The DUF4440 domain-containing protein from Eikenella poses a problem of mixed chemistry. The site considered here sets aliphatic and aromatic side chains beside amides, hydroxyls and carboxylates, so a partner must cover nonpolar surface while compensating the polar groups that it separates from water.

Target sequence: MKKLMSILVAAAAFAAPAAYADTQTAPDAVIHASRQDQTAINRLLADYAAALKAESPQAVAALFTADGVVMPYSSPTAAGKQGLEGNYSGLFANVGLDLDFTVLEMNVLGRYAFVRSTSKGPVTVKSTRQTAPDDFRELWVMEKVNGQWKIARYMFNQSH

Starting design, a helical minibinder of 74 residues: MNYFYQALFFFRRAYERKAEKLKEKGNDEEARKKLKEDMRAIKEAALKAAKASGDPDDIEKVKQVFEQLDQKYF

Modelled complex:
């Protein structure tokens, strides 16, 4: 009667790490991806949310392809390691972001994917210390580089 | 490279959220006064960040954005 406990412990050891707490899939999401790719892409989004919360421009840029691009709403495009790090450094000097992402659509097409998401959570204006909830929507183009999913192109705007 | 503008989107969002709440308060004079003070503080924060960027075009952009928001909500 001592042999069933090791099976339960092994199953619990494969529980998703806390990274899934920052990324969810909508109940009616449209998913065309293998299970392995869906898991890896969800982890990439969770890592992005964690990099924002950590306020690390280097952690953000590391999630992008070498020629990666962000296109912030009504703002100039930032590209490449130096451009991305500069853009996010300016952001984090002024704003705190603690966002949860929800995937609405994921389509894997060979080494490329496109993902639609929403995000929500507290946004802090640092100099005034004002914090309030907000929500956004995103389009991601992702590329699998050396077996790892990376952000190739990223744009976002307000949900409404 | 202009590194300020992603932050400007979030300054704009914070201001808009306060402006929307201001419309909801109606006749609550104390709540409205506090919201107006918060909105002024956000605008001043955005201008300060633009000045720190070292590009005078950033200051003008912030002024234009907030003038357009004021037109929309007031």
């Amino acid at each position: 009667m001592k042999k069933l406990m090791s099976i339960l412990v092994a199953a619990a050891a494969f529980a998703a790490p806390a990274a899934y707490a920052d990324t969810q899939t909508a109940p009616d999401a449209v998913i065309h991806a293998s299970r392995q790719d869906q898991t890896a892409i969800n982890r990439l989004l969770a890592d992005y949310a964690a990099a924002l919360k950590a306020e690390s421009p280097q952690a953000v840029a590391a999630l992008f392809t070498a020629d990666g691009v962000v296109m912030p709403y009504s703002s100039p495009t930032a590209a490449g390691k130096q451009g991305l790090e500069g853009n996010y450094s300016g952001l984090f000097a002024n704003v705190g972001l603690d966002l949860d992402f929800t995937v609405l659509e994921m389509n894997v097409l060979g080494r490329y994917a496109f993902v639609r998401s929403t995000s929500k959570g507290p946004v802090t204006v640092k100099s005034t210390r004002q914090t309030a909830p907000d929500d956004f929507r995103e389009l991601w183009v992702m590329e699998k580089v050396n077996g790892q999913w990376k952000i190739a192109r990223y744009m976002f705007n307000q949900s409404h | 490279m202009n590194y300020f503008y992603q932050a400007l989107f979030f300054f704009r969002r914070a201001y808009e959220r306060k402006a929307e709440k201001l419309k909801e308060k109606g006749n609550d004079e104390e709540a409205r006064k506090k919201l107006k003070e918060d909105m002024r503080a956000i605008k001043e924060a955005a201008l300060k960040a633009a000045k720190a960027s070292g590009d005078p075009d950033d200051i003008e952009k912030v002024k234009q954005v907030f003038e357009q928001l004021d037109q929309k909500y007031f």

The binder's first helix initially lays F9 and F10 against target residues including Y73, L91, V123 and F136, while its R13 and R17 pair with target D134. The second helix meets target T128 and Q130. All structures here are predicted, and the binding outcomes are computed from them, not measured. Each variant is made from the best design so far, called the working design, and all replacements are in the binder.

## Variant 1: A7L and F11L

If you make A7L and F11L in this binder, predicted binding goes down. Binder A7 touches target L91 and N94, whereas L7 keeps only N94. L11 retains target V125 but gives up N94, and binder Y5 loses target S75 and P76. Extra bulk at position 7 may displace the helix, although the two replacements are not tested separately.

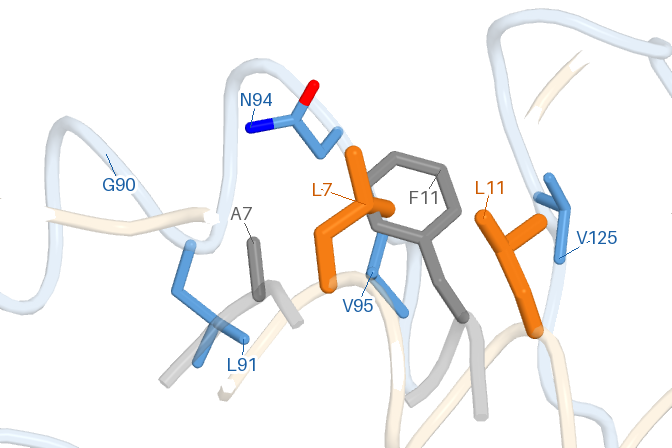
A7L and F11L beside target L91, N94 and V125, with old side chains gray, new ones orange and target residues blue. Dashes in these pictures mark polar contacts in a single prediction; some don't hold up in repeat predictions, and the text doesn't count them.

## Variant 2: F11R and R12S

Against the working design, F11R with R12S likely loses on binding by a wide margin. Binder F11 lies against target N94 and V125, and R12 grazes target Y73; the variant cannot be placed reliably. A charge beside the nonpolar valine may be costly, but so may the loss of R12.

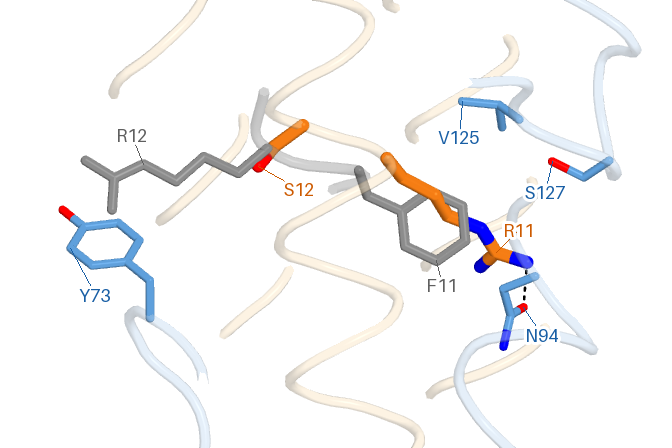
F11R and R12S with target Y73, N94, V125 and S127.

## Variant 3: F9Y and R12Q

For F9Y with R12Q, the prediction is greatly weakened binding. Binder F9 sits among target Y73, F136, F156, N157 and Q158, and R12 only skims Y73. No dependable binding geometry emerges for the variant. One possibility is that the aromatic enclosure accommodates an added hydroxyl poorly.

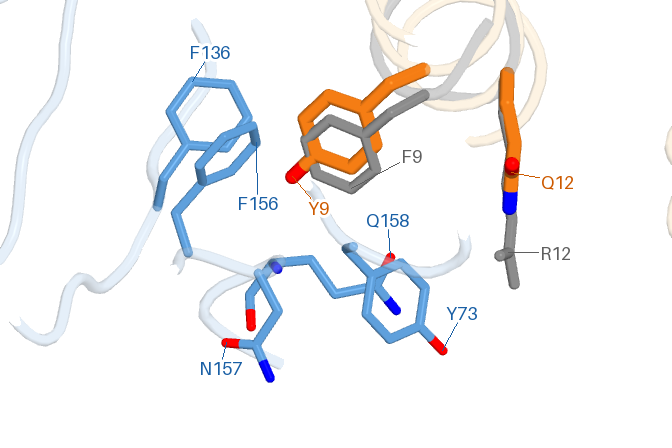
F9Y and R12Q superimposed on the earlier pose, with target Y73, F136, F156 and Q158.

## Variant 4: F4Y, Y5H and A41E

If you make F4Y, Y5H and A41E, predicted binding stays about the same. Binder position 4 has no persistent contact either way. H5 preserves the backbone hydrogen bond to target S75 and packing on P76, while E41 stays against target T128 and adds a hydrogen bond to Q130. That bond may merely replace one to water. The replacements are not retained.

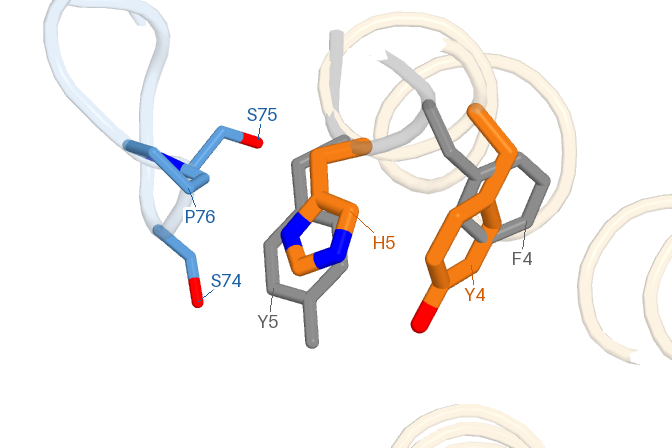
Y5H and F4Y with target S74, S75 and P76.

## Variant 5: D38S, A41N and A49N

Against the working design, the combination of D38S, A41N and A49N likely loses heavily on binding. Beforehand, binder D38 makes a backbone hydrogen bond to target Q130, A41 meets target T128, and A49 brushes target N94. The variant's placement is uncertain, so no new contacts explain the loss.

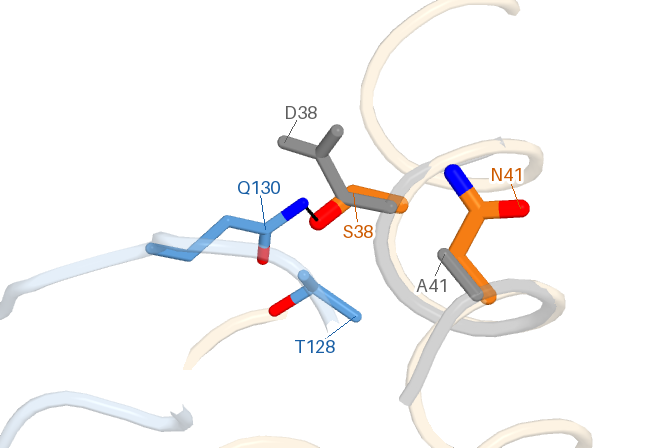
D38S and A41N with target T128 and Q130.

## Variant 6: R13H, K18R and I42V

For R13H, K18R and I42V, the computed call is much weaker binding. Binder R13 forms a salt bridge with target D134 and lies against Q158, while I42 and, marginally, K18 touch target Q130. The variant has no trustworthy pose. Histidine, shorter than arginine and mostly neutral, probably cannot sustain the ion pair, though the other replacements may contribute.

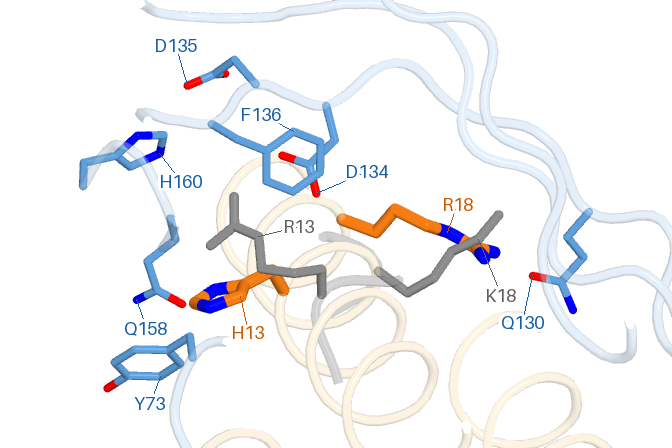
R13H and K18R superimposed on the earlier pose, with target Q130, D134 and Q158.

## Variant 7: M1Y, A7S and R12Y

If you make M1Y, A7S and R12Y, binding is expected to fall. The binder adopts a different pose. Its position 7 leaves target L91 and N94 to hydrogen-bond with N107 and touch F114, its previously free position 1 meets target L109, and Y12 lacks even the arginine's glancing contact with target Y73. The new arrangement appears to be a poorer fit overall.

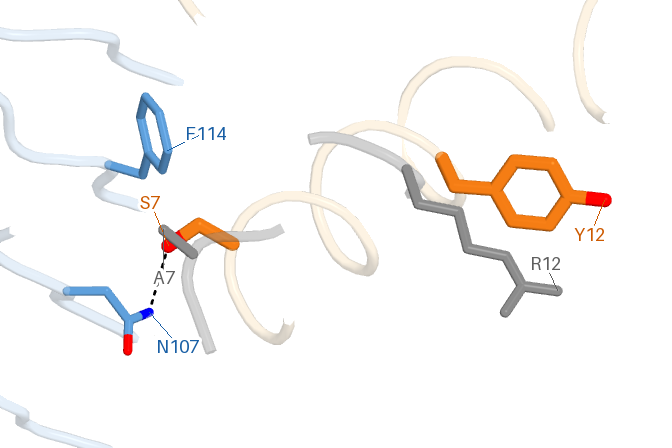
A7S and R12Y in superimposed binders, with target N107 and F114.

## Variant 8: A14V, D38Q and A41E

Against the working design, the combination of A14V, D38Q and A41E likely wins on binding. Where binder A14 scarcely reaches target V125, V14 rests on both V123 and V125. Binder Q38 preserves the backbone hydrogen bond to target Q130, and E41 trades contact with target T128 for its own bond to Q130. Since A41E also appears in the neutral variant 4, better nonpolar filling by valine is an attractive, unproven explanation. All three replacements are carried forward.

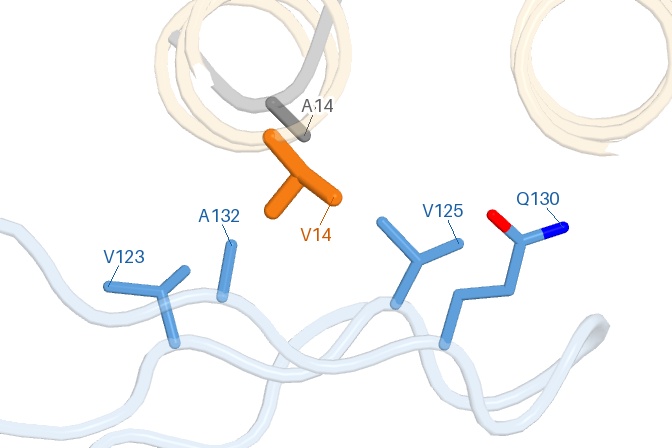
A14V with target V123, V125, Q130 and A132.

## Variant 9: Y3S, Y5H and E29P

For Y3S, Y5H and E29P, the prediction is improved binding. Binder Y3 covers target G86 and N87, whereas S3 touches G90. H5 keeps the tyrosine's contacts with target S75 and P76, and position 29 stays off the interface. Glycine leaves the target backbone exposed, so a small neighbor may allow a closer approach. All three enter the working design.

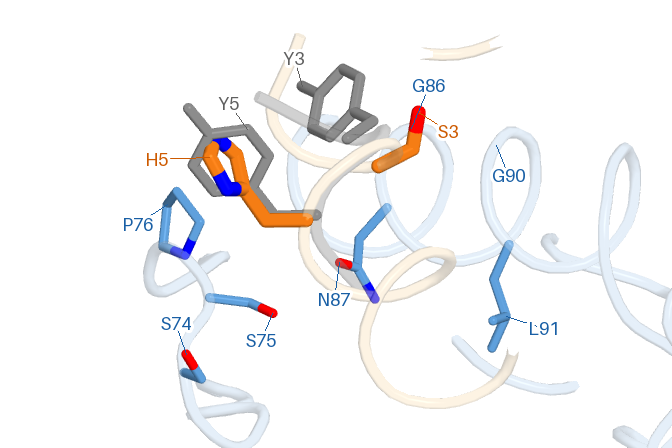
Y5H and Y3S with target S75, P76, G86, N87 and G90.

## Variant 10: F10Y, I42L and D58H

If you make F10Y, I42L and D58H, predicted binding goes up. Binder Y10 keeps target L91, V95, L97, V123 and F136, though not F156. L42 adds target V125 to the existing Q130 contact, and binder K18 gains a hydrogen bond to Q130. Position 58 remains uninvolved. Leucine's different branching may extend the nonpolar cover, but no replacement is isolated. All three are kept.

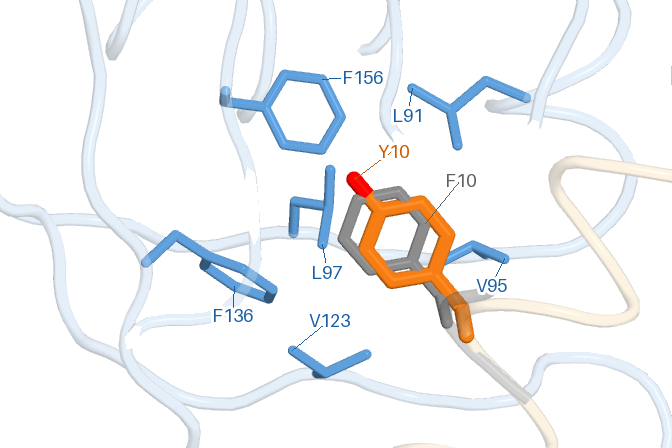
F10Y with target L91, V95, L97, V123, F136 and F156.

## Variant 11: Q6V, F9S and Y10M

Against the working design, the set Q6V, F9S and Y10M likely loses on binding. Binder V6 touches target Y73 and F156 but lacks the glutamine's hydrogen bonds to target N87 and S75. S9 bonds to target Y73 and Q158 while forfeiting F136, and M10 keeps the tyrosine's neighbors. The new polar contacts apparently do not repay the loss of the amide and the rings.

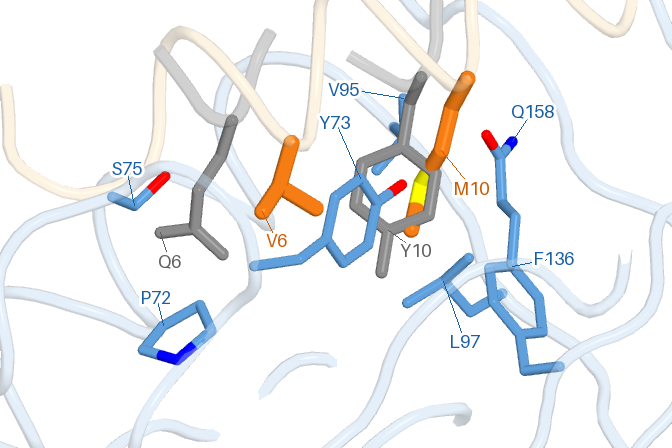
Y10M and Q6V with target Y73, S75, V95, L97 and F136.

## Variant 12: M1N and Q38D

For M1N with Q38D, the computed call is sharply weakened binding. The pose changes: binder position 38 leaves target Q130 to touch M71 and hydrogen-bond with T77, while position 1 stays free. The starting design reaches Q130 with the same aspartate, so local contacts do not explain the move.

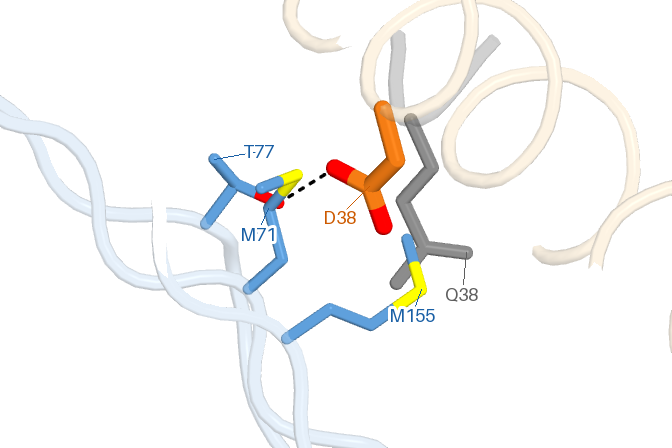
Q38D in superimposed binders, with target M71, T77 and M155.

## Variant 13: F9W and R13D

If you make F9W and R13D, predicted binding drops steeply. Binder F9 rests on target Y73 and F136, and R13 engages target D134, Q158 and the H160 backbone. No reliable complex is found for the variant. Aspartate would be expected to repel D134, and tryptophan may overfill the aromatic site.

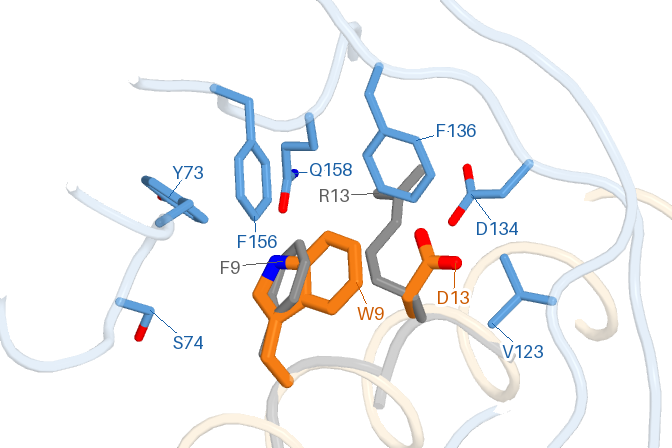
R13D and F9W superimposed on the earlier pose, with target Y73, D134, F136 and Q158.

## Variant 14: Q6M, R12K and K18L

Against the working design, the set Q6M, R12K and K18L likely binds far more weakly. Binder M6 nestles among target P72, Y88, L91 and F156, but the glutamine's hydrogen bonds to target N87 disappear. So do those from binder R12 to target Q158 and from K18 to target Q130. Added hydrophobic contact seems a poor exchange for this set of directional bonds.

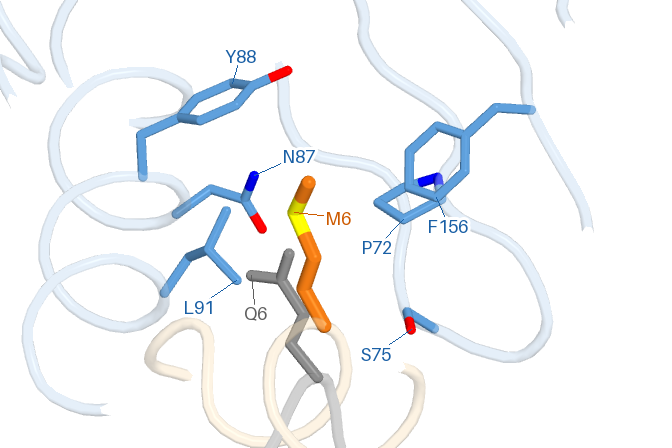
Q6M with target P72, N87, Y88, L91 and F156.

## Variant 15: V14I and R17I

For V14I with R17I, the prediction is a large loss of binding. Binder I14 keeps target V123 but exchanges V125 for T124 and A132. I17 touches target A132 and D134, yet cannot reproduce the arginine's salt bridges to D134 and D135. Covering a carboxylate while removing its countercharge is a plausible penalty, and position 14 may also be crowded.

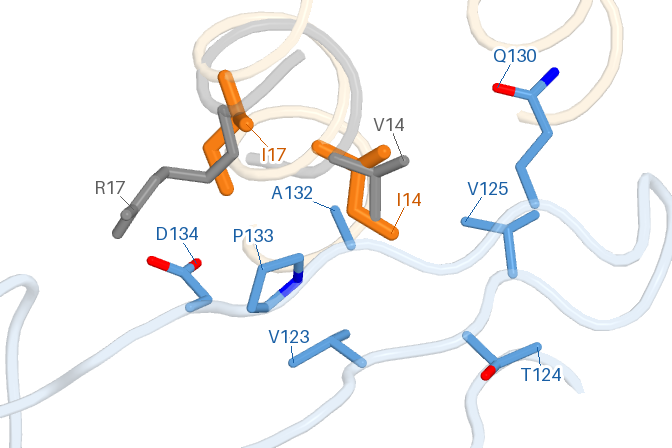
V14I and R17I with target V123, V125, A132 and D134.

## Variant 16: F11A and Y15F

If you make F11A and Y15F, binding is expected to rise. Binder F11 contacts target N94 and V125, whereas A11 only grazes V125; position 15 has no lasting contact in either form. Hydrogen bonds from binder Q6 to target S75 and from K18 to target Q130 also lapse. The contacts do not explain the gain. Both replacements are retained.

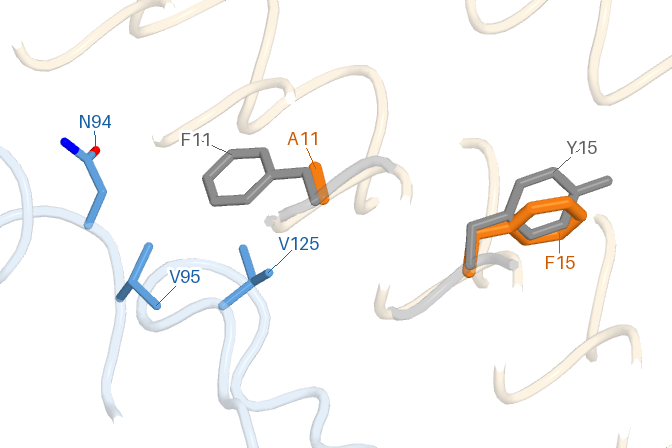
F11A and Y15F with target N94, V95 and V125.

## Variant 17: F9L and R13H

Against the working design, F9L with R13H likely loses greatly on binding. The replacements remove the ring that meets target Y73 and F136 and the guanidinium that pairs with target D134, and the variant cannot be positioned with confidence. Either loss could be responsible.

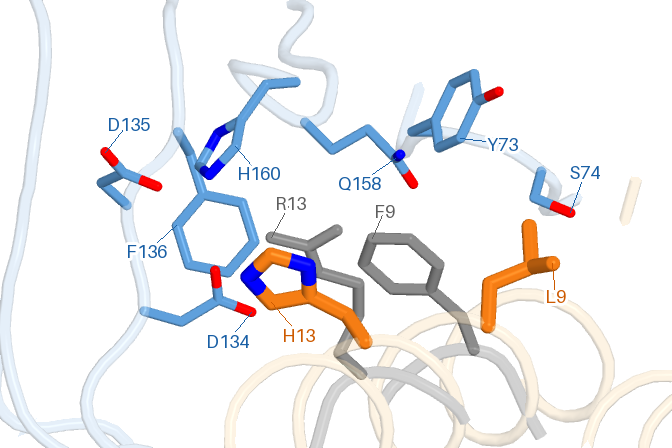
R13H and F9L superimposed on the earlier pose, with target Y73, D134, F136 and Q158.

## The resulting interface

Variant 16 is the best design overall, with a confidently modelled interface and far better predicted binding than the start. It carries Y3S, Y5H, F10Y, F11A, A14V, Y15F, E29P, D38Q, A41E, I42L and D58H.

Final sequence: MNSFHQALFYARRVFERKAEKLKEKGNDPEARKKLKEQMRELKEAALKAAKASGDPDHIEKVKQVFEQLDQKYF

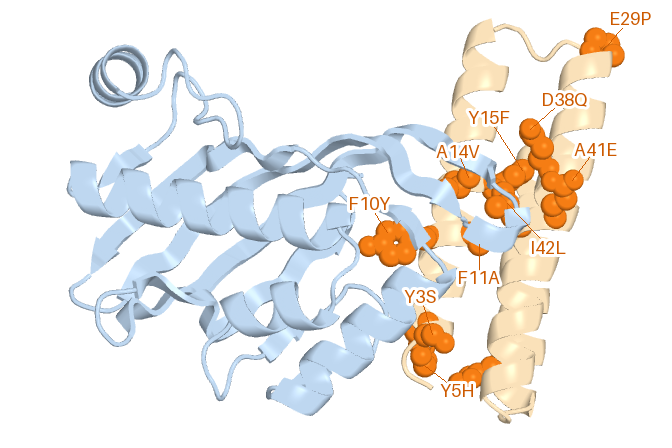
The final complex, with the target pale blue, the binder pale orange and side chains that differ from the start as orange spheres.

Because the replacements come in groups, preferences at single positions are inferences. The predictions favor a helix with a largely nonpolar center: phenylalanine at binder position 9 against target Y73 and F136, an aromatic ring at 10 against target L91, V95, L97 and V123, and valine at 14 and leucine at 42 around target V125. Small side chains at binder positions 3, 7 and 11 suit the margins.

Around this center, they favor matched polar groups: glutamine at binder position 6 for target N87, arginine at 12 for target Q158, arginines at 13 and 17 for target D134, and glutamine at 38 and glutamate at 41 for target Q130. They argue against altering the ring at position 9, removing or reversing the positive charges that face D134, and sacrificing the binder's polar bonds for more hydrophobic contact.